Our target is a regulatory protein, or possibly one domain of it, with this sequence: MRTRTRPNQDIRDMLKDNGLTQWDLCKALELSEMTLYRRLRDELPEDQKQEYMKVIERLITLNA

We start from this nanobody, numbered sequentially along the chain: QVQLVESGGGLVQPGGSLRLSCVASGFTSIGIYMNWFRQAPGKEREFVAGVYWLTGTTYYADSVKGRFTVSRDDAKNTVYLQMNSLKPEDTGVYYCKRENPFSGKELWGQGTQVTVSS

Backbone model:
């Protein structure tokens, strides 16, 4: 049975693989958990997705 | 309870230098723009310079390129505006503005007066 892929699985995996949560992303962006949940519910346009990826990369660096 | 506090304004002769600071307190957001605007008496507020905190990319109005430098200190949550070769035309109140493109939130500081005069 294949693993089900959720929208924005790449963002979700990047957080998990680096010991980060969506809450960490919410704090970094000053978003509520509901707002971030809503945004990740549907696949983000690529340009917007890359902005979230840059934030996560920065968070990884700050936690190093 | 996010606040922006500008400092470093004053009276300076033409050709002089000033360094403005904008200290941000009460937040740790990294996906924001920190911009400087200025307003001369009788004129509209205009963009001067800024930085995108996430990438460190800086932006300058044509009128200040080569004379002004924006920098940041991540540890102090502070953005600086180094103003060199000041001209009377640079006179005005300088404001720090924080823009969060993810949340759509904006915040202005109270401003600091810069006067370039003989």
């Amino acid at each position: 049975m294949r693993t089900r892929t959720r929208p924005n699985q790449d963002i979700r995996d990047m957080l998990k693989d680096n010991g980060l949560t969506q809450w960490d992303l919410c704090k970094a962006l000053e978003l509520s958990e509901m707002t971030l949940y809503r945004r990740l519910r549907d696949e983000l346009p690529e340009d917007q997705k890359q902005e979230y990826m840059k934030v996560i990369e920065r968070l990884i660096t700050l936690n190093a | 309870q996010v606040q922006l506090v500008e400092s470093g304004g004053g009276l300076v002769q033409p050709g002089g230098s000033l360094r403005l600071s904008c200290v941000a307190s009460g937040f740790t957001s990294i996906g924001i723009y920190m911009n400087w605007f200025r307003q001369a008496p009788g004129k509209e507020r205009e963009f001067v310079a800024g930085v995108y905190w996430l990438t460190g990319t800086t932006y300058y109005a044509d009128s200040v390129k080569g004379r002004f430098t924006v920098s940041r200190d991540d540890a102090k949550n502070t953005v600086y505006l180094q103003m060199n070769s000041l001209k009377p035309e640079d006179t005005g109140v300088y404001y720090c503005k924080r823009e969060n493109p993810f949340s759509g939130k904006e915040l202005w500081g109270q401003g600091t007066q810069v006067t370039v005069s003989s």

Every structure and binding outcome here is a prediction drawn from a modeled interface, not a measurement.

A note on the first variant, L54V with E106T: predicted binding goes up. In the binder's CDR2, Leu54 rests against the target's helical residues Lys54, Val55 and Arg58. The shorter valine keeps Lys54 and Val55 but lets go of Arg58. Position 106, in CDR3, has no lasting contact before or after, so the contacts don't explain the gain. Both mutations enter the reference, our best design so far.

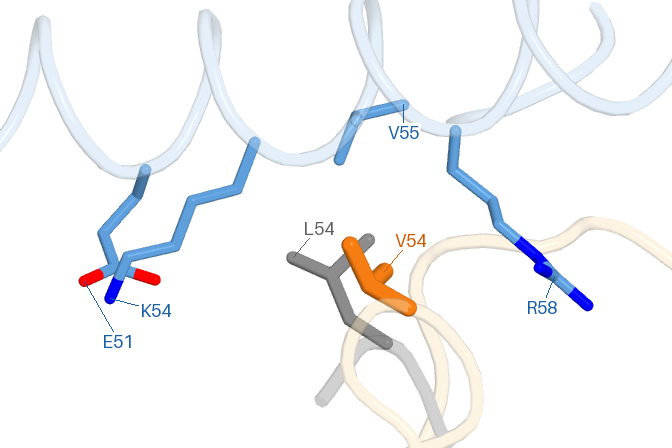
L54V beside the target's Glu51, Lys54, Val55 and Arg58, with the old side chain gray, the new one orange and target residues blue. These views use one predicted model apiece and draw its polar contacts as dashes; a bond that most other predictions lack is treated as absent in the text.

If we make Y52I, the binder is expected to bind the target less well. Its Tyr52, in CDR2, only grazes the target's Glu51, and isoleucine loses even that. Tyrosine's reach, or its polar tip, may suit this acidic neighbor better.

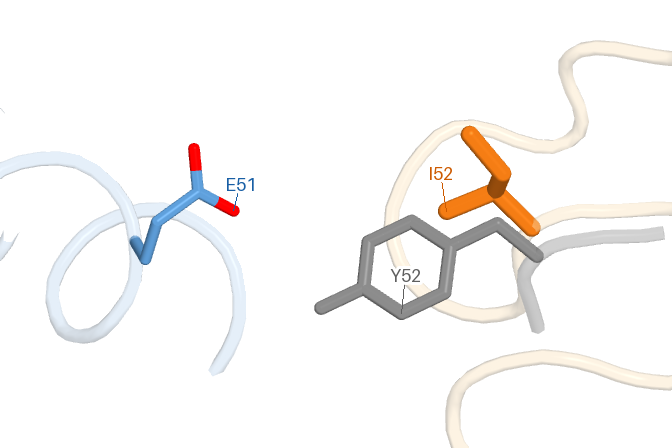
Y52I near the target's Glu51.

F27L with V54I, compared with the reference, is predicted to reduce affinity. The binder's position 27, in CDR1, brushes the target's Glu30 with either side chain, and isoleucine meets the target's Lys54 and Val55 just as valine does. The contacts leave this drop unexplained, and we keep the reference.

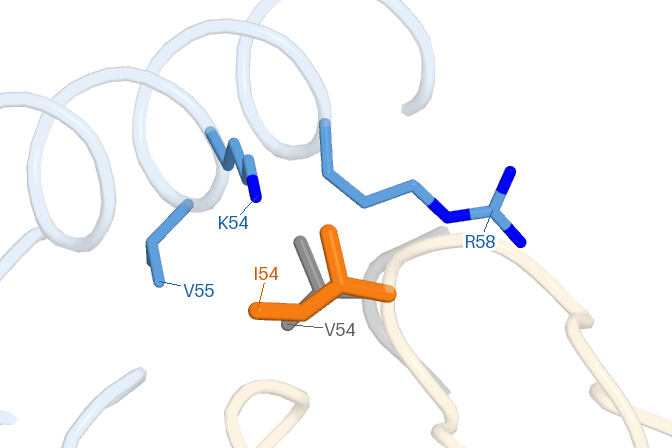
V54I against the target's Lys54, Val55 and Arg58.

For F102L with S103G, both in CDR3, predicted binding falls sharply. In the reference, the binder's Phe102 nestles among the target's Leu29, Glu51, Tyr52 and Val55, while its backbone hydrogen-bonds to Arg39. The binder's Ser103 skims the target's Leu29, Glu30 and Leu31. The variant has no reliable bound arrangement, and this pair alone cannot tell us which mutation is responsible.

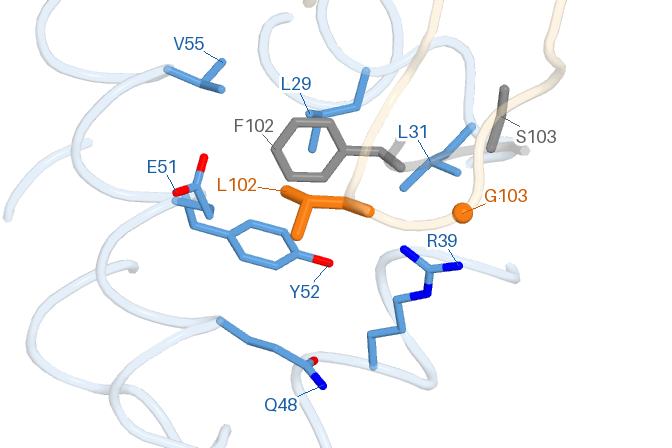
F102L and S103G amid the target's Leu29, Leu31, Arg39, Gln48, Glu51, Tyr52 and Val55.

If we combine V54T with F102L, the binder is expected to bind far worse. Threonine brings a hydroxyl to a position that lies against the target's Lys54 and Val55, while leucine removes the aromatic ring from CDR3. Again the binder cannot be placed with confidence, and suspicion falls on the shared mutation, F102L.

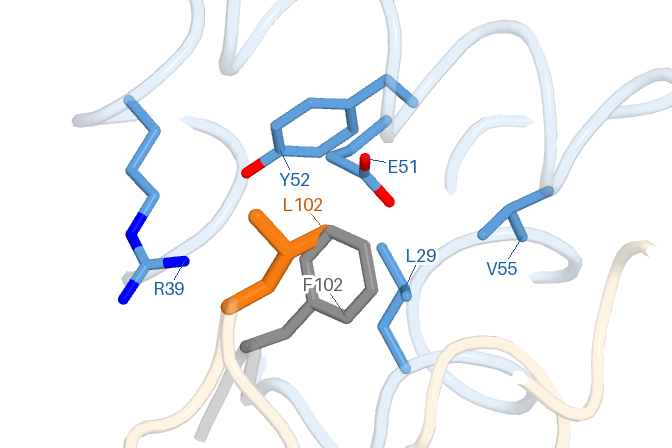
F102L with the target's Leu29, Arg39, Glu51, Tyr52 and Val55.

F102Y, set against the reference, is predicted to weaken affinity greatly. Tyrosine keeps the packing against the target's Leu29 and Tyr52, and the backbone bond to Arg39, but loses Glu51 and Val55. All we have added is a hydroxyl, which suggests a snug, largely nonpolar site with little tolerance for a polar tip.

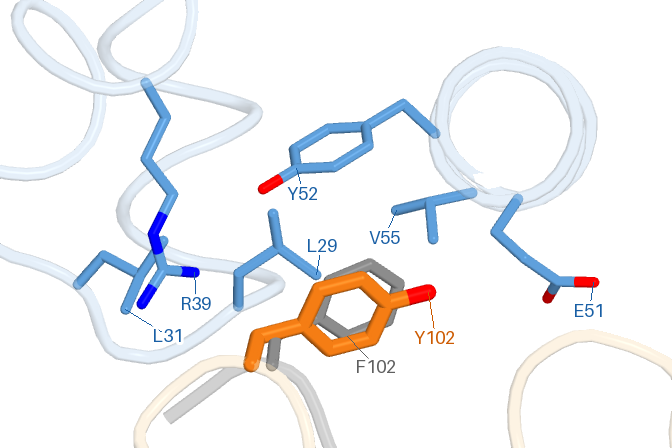
F102Y among the target's Leu29, Leu31, Arg39, Glu51, Tyr52 and Val55.

A note on S29F with V54S: predicted binding goes down. The binder's Ser29, in CDR1, hydrogen-bonds to the backbone of the target's Ala28 and to Glu30, which it also leans on. Phenylalanine has no hydroxyl to offer and makes no stable contact. Meanwhile, serine at the binder's position 54 only skirts the target's Lys54, Val55 and Arg58. Either loss could matter.

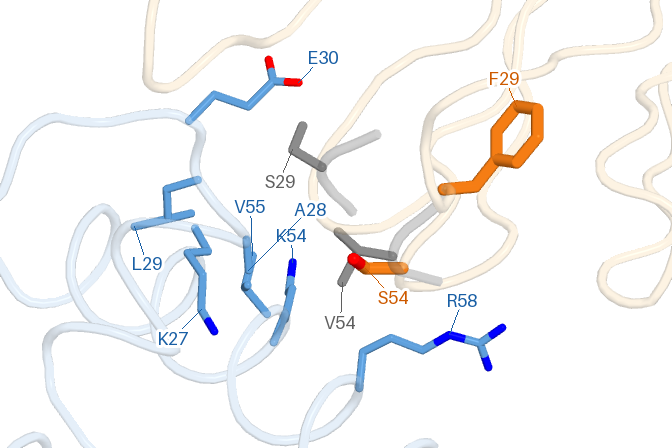
V54S and S29F with the target's Lys27, Ala28, Leu29, Glu30, Lys54, Val55 and Arg58.

If N100S and F102P are made together, we expect much poorer binding. The binder's Asn100, in CDR3, hydrogen-bonds to the target's Glu30 and to the backbone of Leu29. Serine has less reach, while proline gives up the aromatic ring and constrains the loop. No dependable complex emerges.

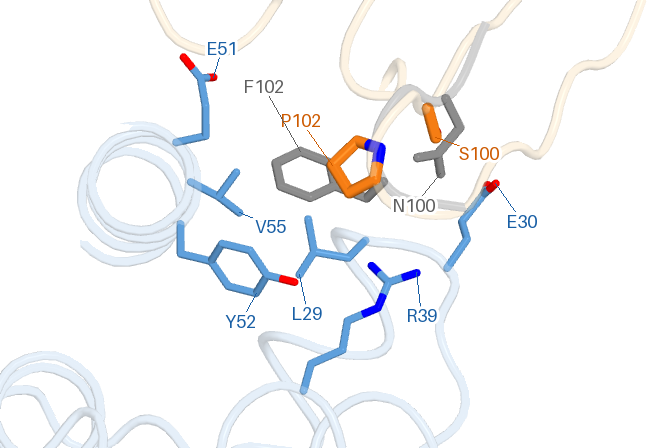
F102P and N100S with the target's Leu29, Glu30, Arg39, Glu51, Tyr52 and Val55.

F102L on its own is predicted to reduce affinity severely relative to the reference. The binding arrangement is again uncertain, so this mutation is enough to account for the collapse of both pairs that contain it. Leucine is hydrophobic too, so the site around the target's Leu29, Tyr52 and Val55 seems to need the size and flat shape of the ring.

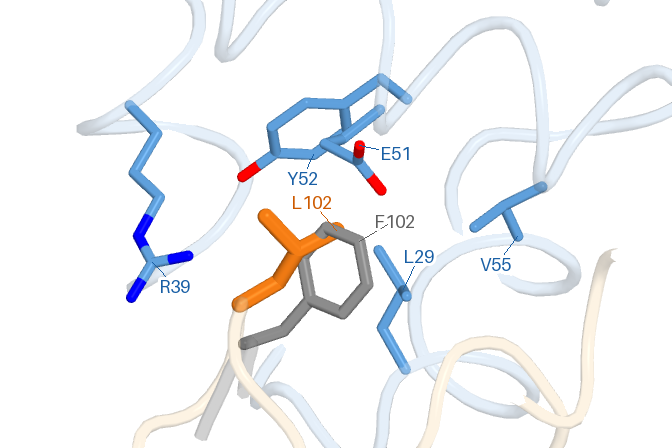
F102L facing the target's Leu29, Arg39, Glu51, Tyr52 and Val55.

For F102A, predicted binding drops steeply. A methyl group can fill little of the space the ring occupies, and we get no trustworthy placement. Alanine could in principle still make the backbone bond to the target's Arg39, but that bond probably depends on the side chain seating the loop.

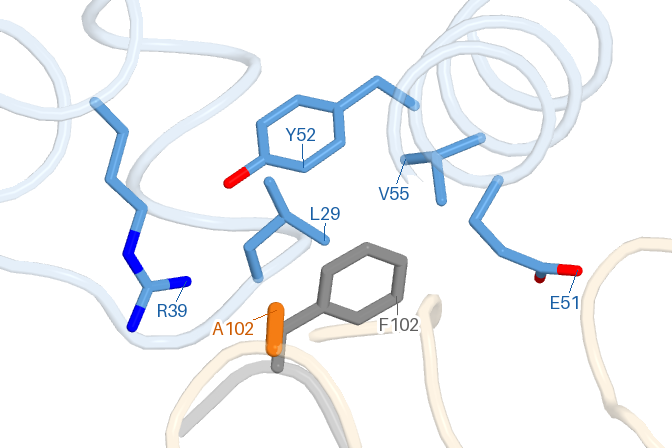
F102A facing the target's Leu29, Arg39, Glu51, Tyr52 and Val55.

If we pair S29K with I30F, both in CDR1, the binder is expected to bind worse. Lysine loses the serine's hydrogen bonds and forms no lasting salt bridge to the target's Glu30. The binder's Ile30 packs against the target's Ala28, Val55, Arg58, Leu59 and Leu62, with a backbone-to-backbone hydrogen bond to Ala28. In this variant, phenylalanine keeps most of that packing but loses Val55 and the bond. We cannot divide the cost between the mutations.

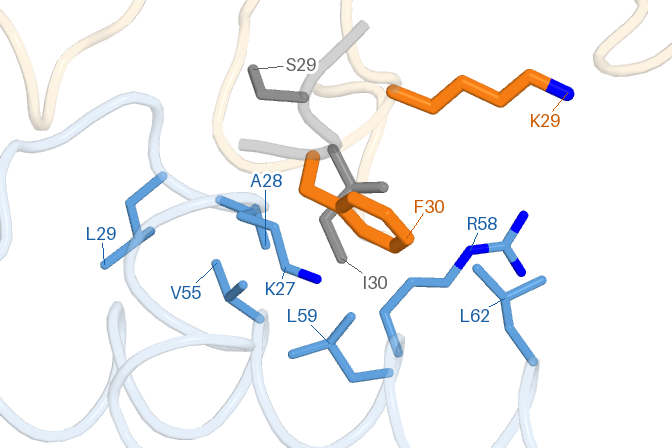
I30F and S29K with the target's Lys27, Ala28, Leu29, Val55, Arg58, Leu59 and Leu62.

N100R, compared with the reference, is predicted to cut affinity drastically. A positive charge near the target's Glu30 sounds attractive, yet the model finds no convincing way to seat the binder. Arginine is probably too long for a spot where a compact amide hydrogen-bonds to the backbone of the target's Leu29.

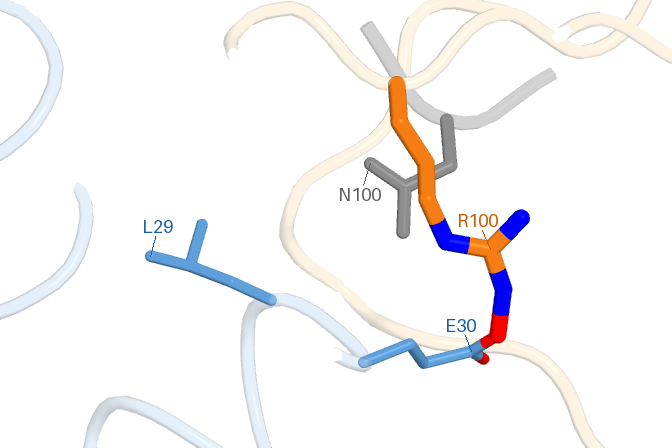
N100R near the target's Leu29 and Glu30.

A note on R98S: predicted binding goes down. The binder's Arg98, at the base of CDR3, forms a salt bridge with the target's Glu30. Serine is short and neutral and makes no lasting contact, so the missing charge pair is the likely cause.

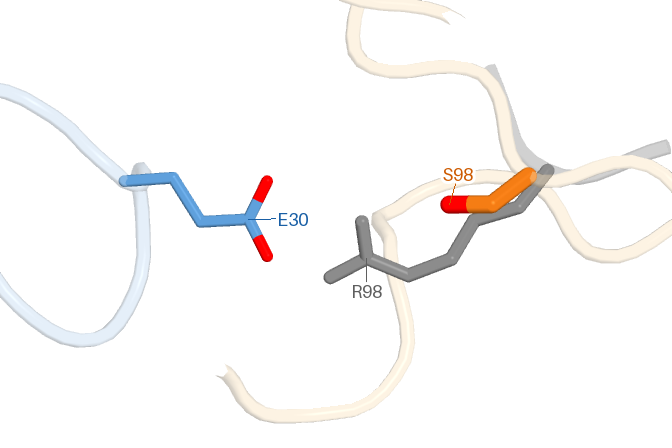
R98S opposite the target's Glu30.

If F27Y and R98N are made, we expect the binder to bind far less well. Asparagine also forfeits the salt bridge, and tyrosine loses the faint touch that the binder's Phe27 has with the target's Glu30. The fall is larger than with R98S, but the difference could come from either mutation.

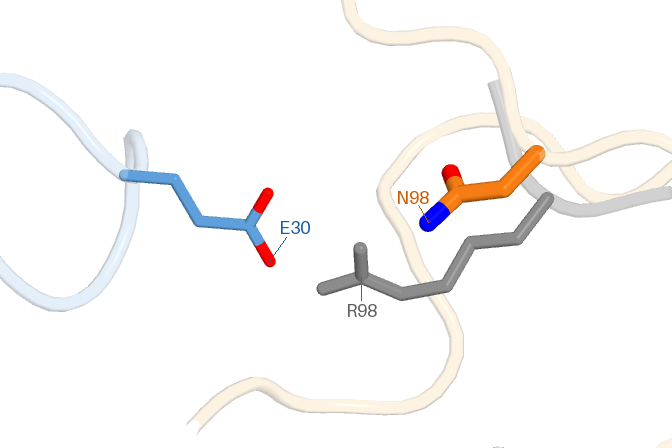
R98N opposite the target's Glu30.

G31V with T55S is predicted to lower affinity relative to the reference. The binder's Gly31, in CDR1, makes a backbone-to-backbone hydrogen bond with the target's Ala28. Valine loses it, perhaps because a branched side chain crowds this close approach. In CDR2, serine loses the light contact of the binder's Thr55 with the target's Lys54. The binder's Ser103 now packs against the target's Glu30, but that evidently does not compensate.

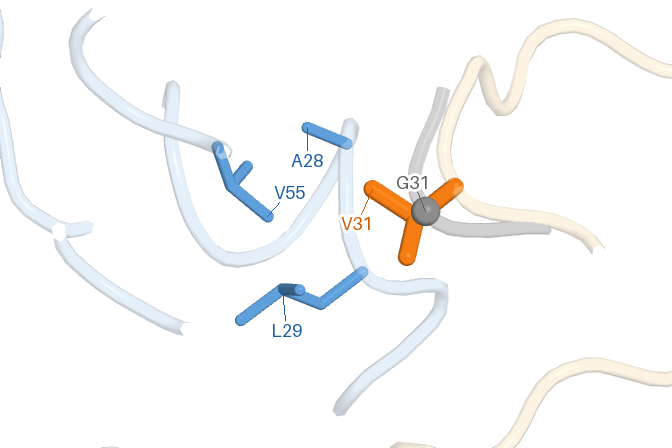
G31V near the target's Ala28, Leu29 and Val55.

For I32A, predicted binding declines. Neither side chain at this CDR1 position holds a contact with the target, so the interface offers no direct explanation. Isoleucine may help support the shape of the binder's own loop.

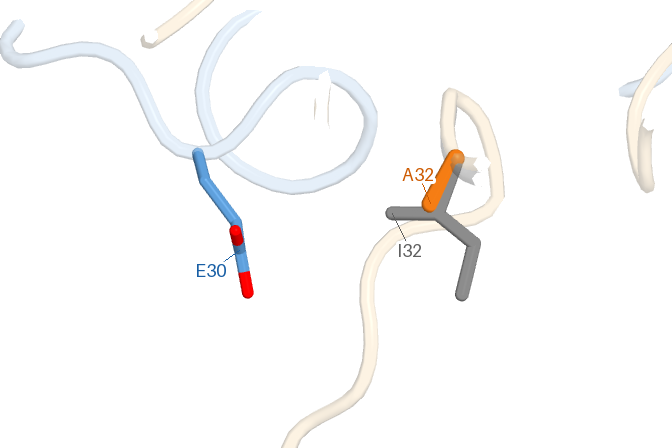
I32A with the target's Glu30.

If we make I30M, the binder is expected to bind more weakly. Methionine keeps neither the backbone bond to the target's Ala28 nor the packing around Val55, Arg58, Leu59 and Leu62. It is nonpolar, like isoleucine, but may be too flexible to settle on this patch.

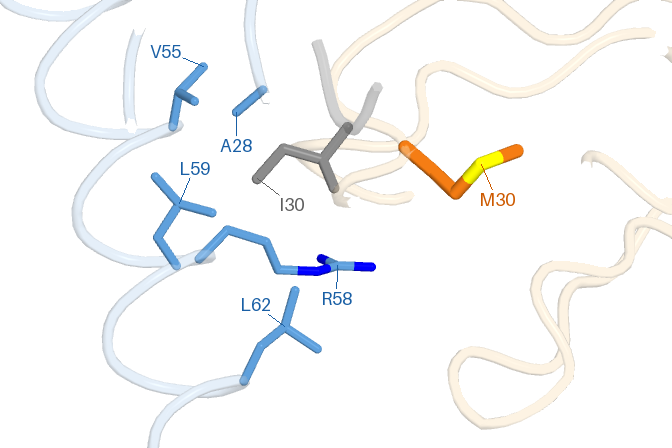
I30M by the target's Ala28, Val55, Arg58, Leu59 and Leu62.

G31A with S103N, compared with the reference, is predicted to enhance affinity. Alanine preserves the backbone bond to the target's Ala28 and adds packing against Leu29, so there appears to be room for a methyl group. In CDR3, asparagine replaces the serine's glancing contacts with a hydrogen bond to the backbone of the target's Glu30. Either or both may help, and we carry both into the new reference.

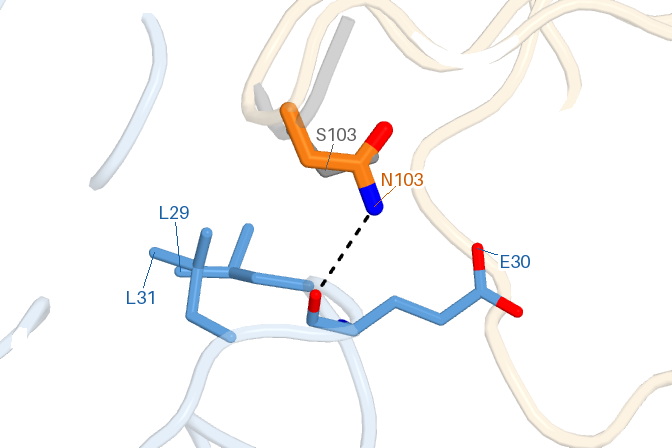
S103N beside the target's Leu29, Glu30 and Leu31.

A note on I30F, made alone on this reference: predicted binding goes up. Phenylalanine keeps the backbone bond to the target's Ala28 and the packing against Ala28, Val55, Arg58, Leu59 and Leu62. The binder's Asn100 loses its hydrogen bond to the target's Glu30, so the gain may come from a broad, rigid ring covering the patch more fully. The earlier setback with S29K could reflect the lysine, or the absence of G31A and S103N. We keep I30F.

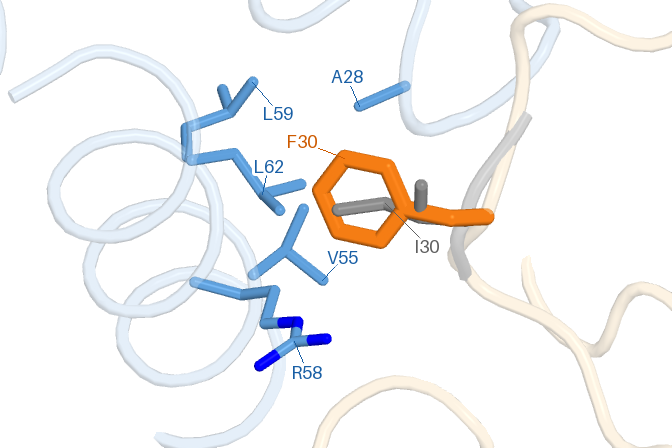
I30F against the target's Ala28, Val55, Arg58, Leu59 and Leu62.

That gives us the best design overall, carrying I30F, G31A, L54V, S103N and E106T. It has a confidently modeled interface and is predicted to bind far better than the starting nanobody.

Here is its sequence: QVQLVESGGGLVQPGGSLRLSCVASGFTSFAIYMNWFRQAPGKEREFVAGVYWVTGTTYYADSVKGRFTVSRDDAKNTVYLQMNSLKPEDTGVYYCKRENPFNGKTLWGQGTQVTVSS

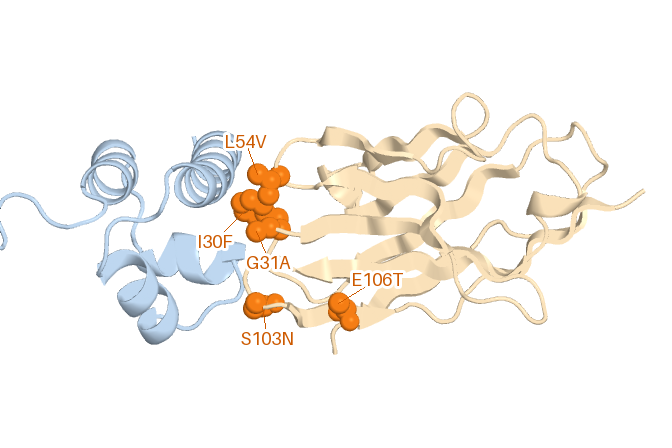
The whole final complex, with the target pale blue, the binder pale orange and side chains that differ from the start as orange spheres.

So what does this target want from a binder? The predictions favor phenylalanine at binder positions 102 and 30, on nonpolar patches that share the target's Val55. Position 102 looks especially strict, with leucine, alanine and even tyrosine all predicted to bind far worse. At position 30, they disfavor flexible methionine.

Around the target's Ala28, Leu29 and Glu30, the predictions favor closely fitted polar contacts: the binder's Arg98 for the salt bridge, and Ser29, Asn100 and Asn103 for hydrogen bonds. They favor small side chains at binder positions 31 and 54, alanine and valine, although these, like Asn103, arrive only in paired mutations. In the framework, the binder's Asp74 forms a salt bridge with the target's Arg58, while its Arg72 puts a like charge nearby, and no variant tests either.

Finally, the predictions argue against bulky residues at binder positions 29 and 100, against removing the charge at 98, and against shrinking the binder's Tyr52 or Ile32, however little those two appear to touch the target.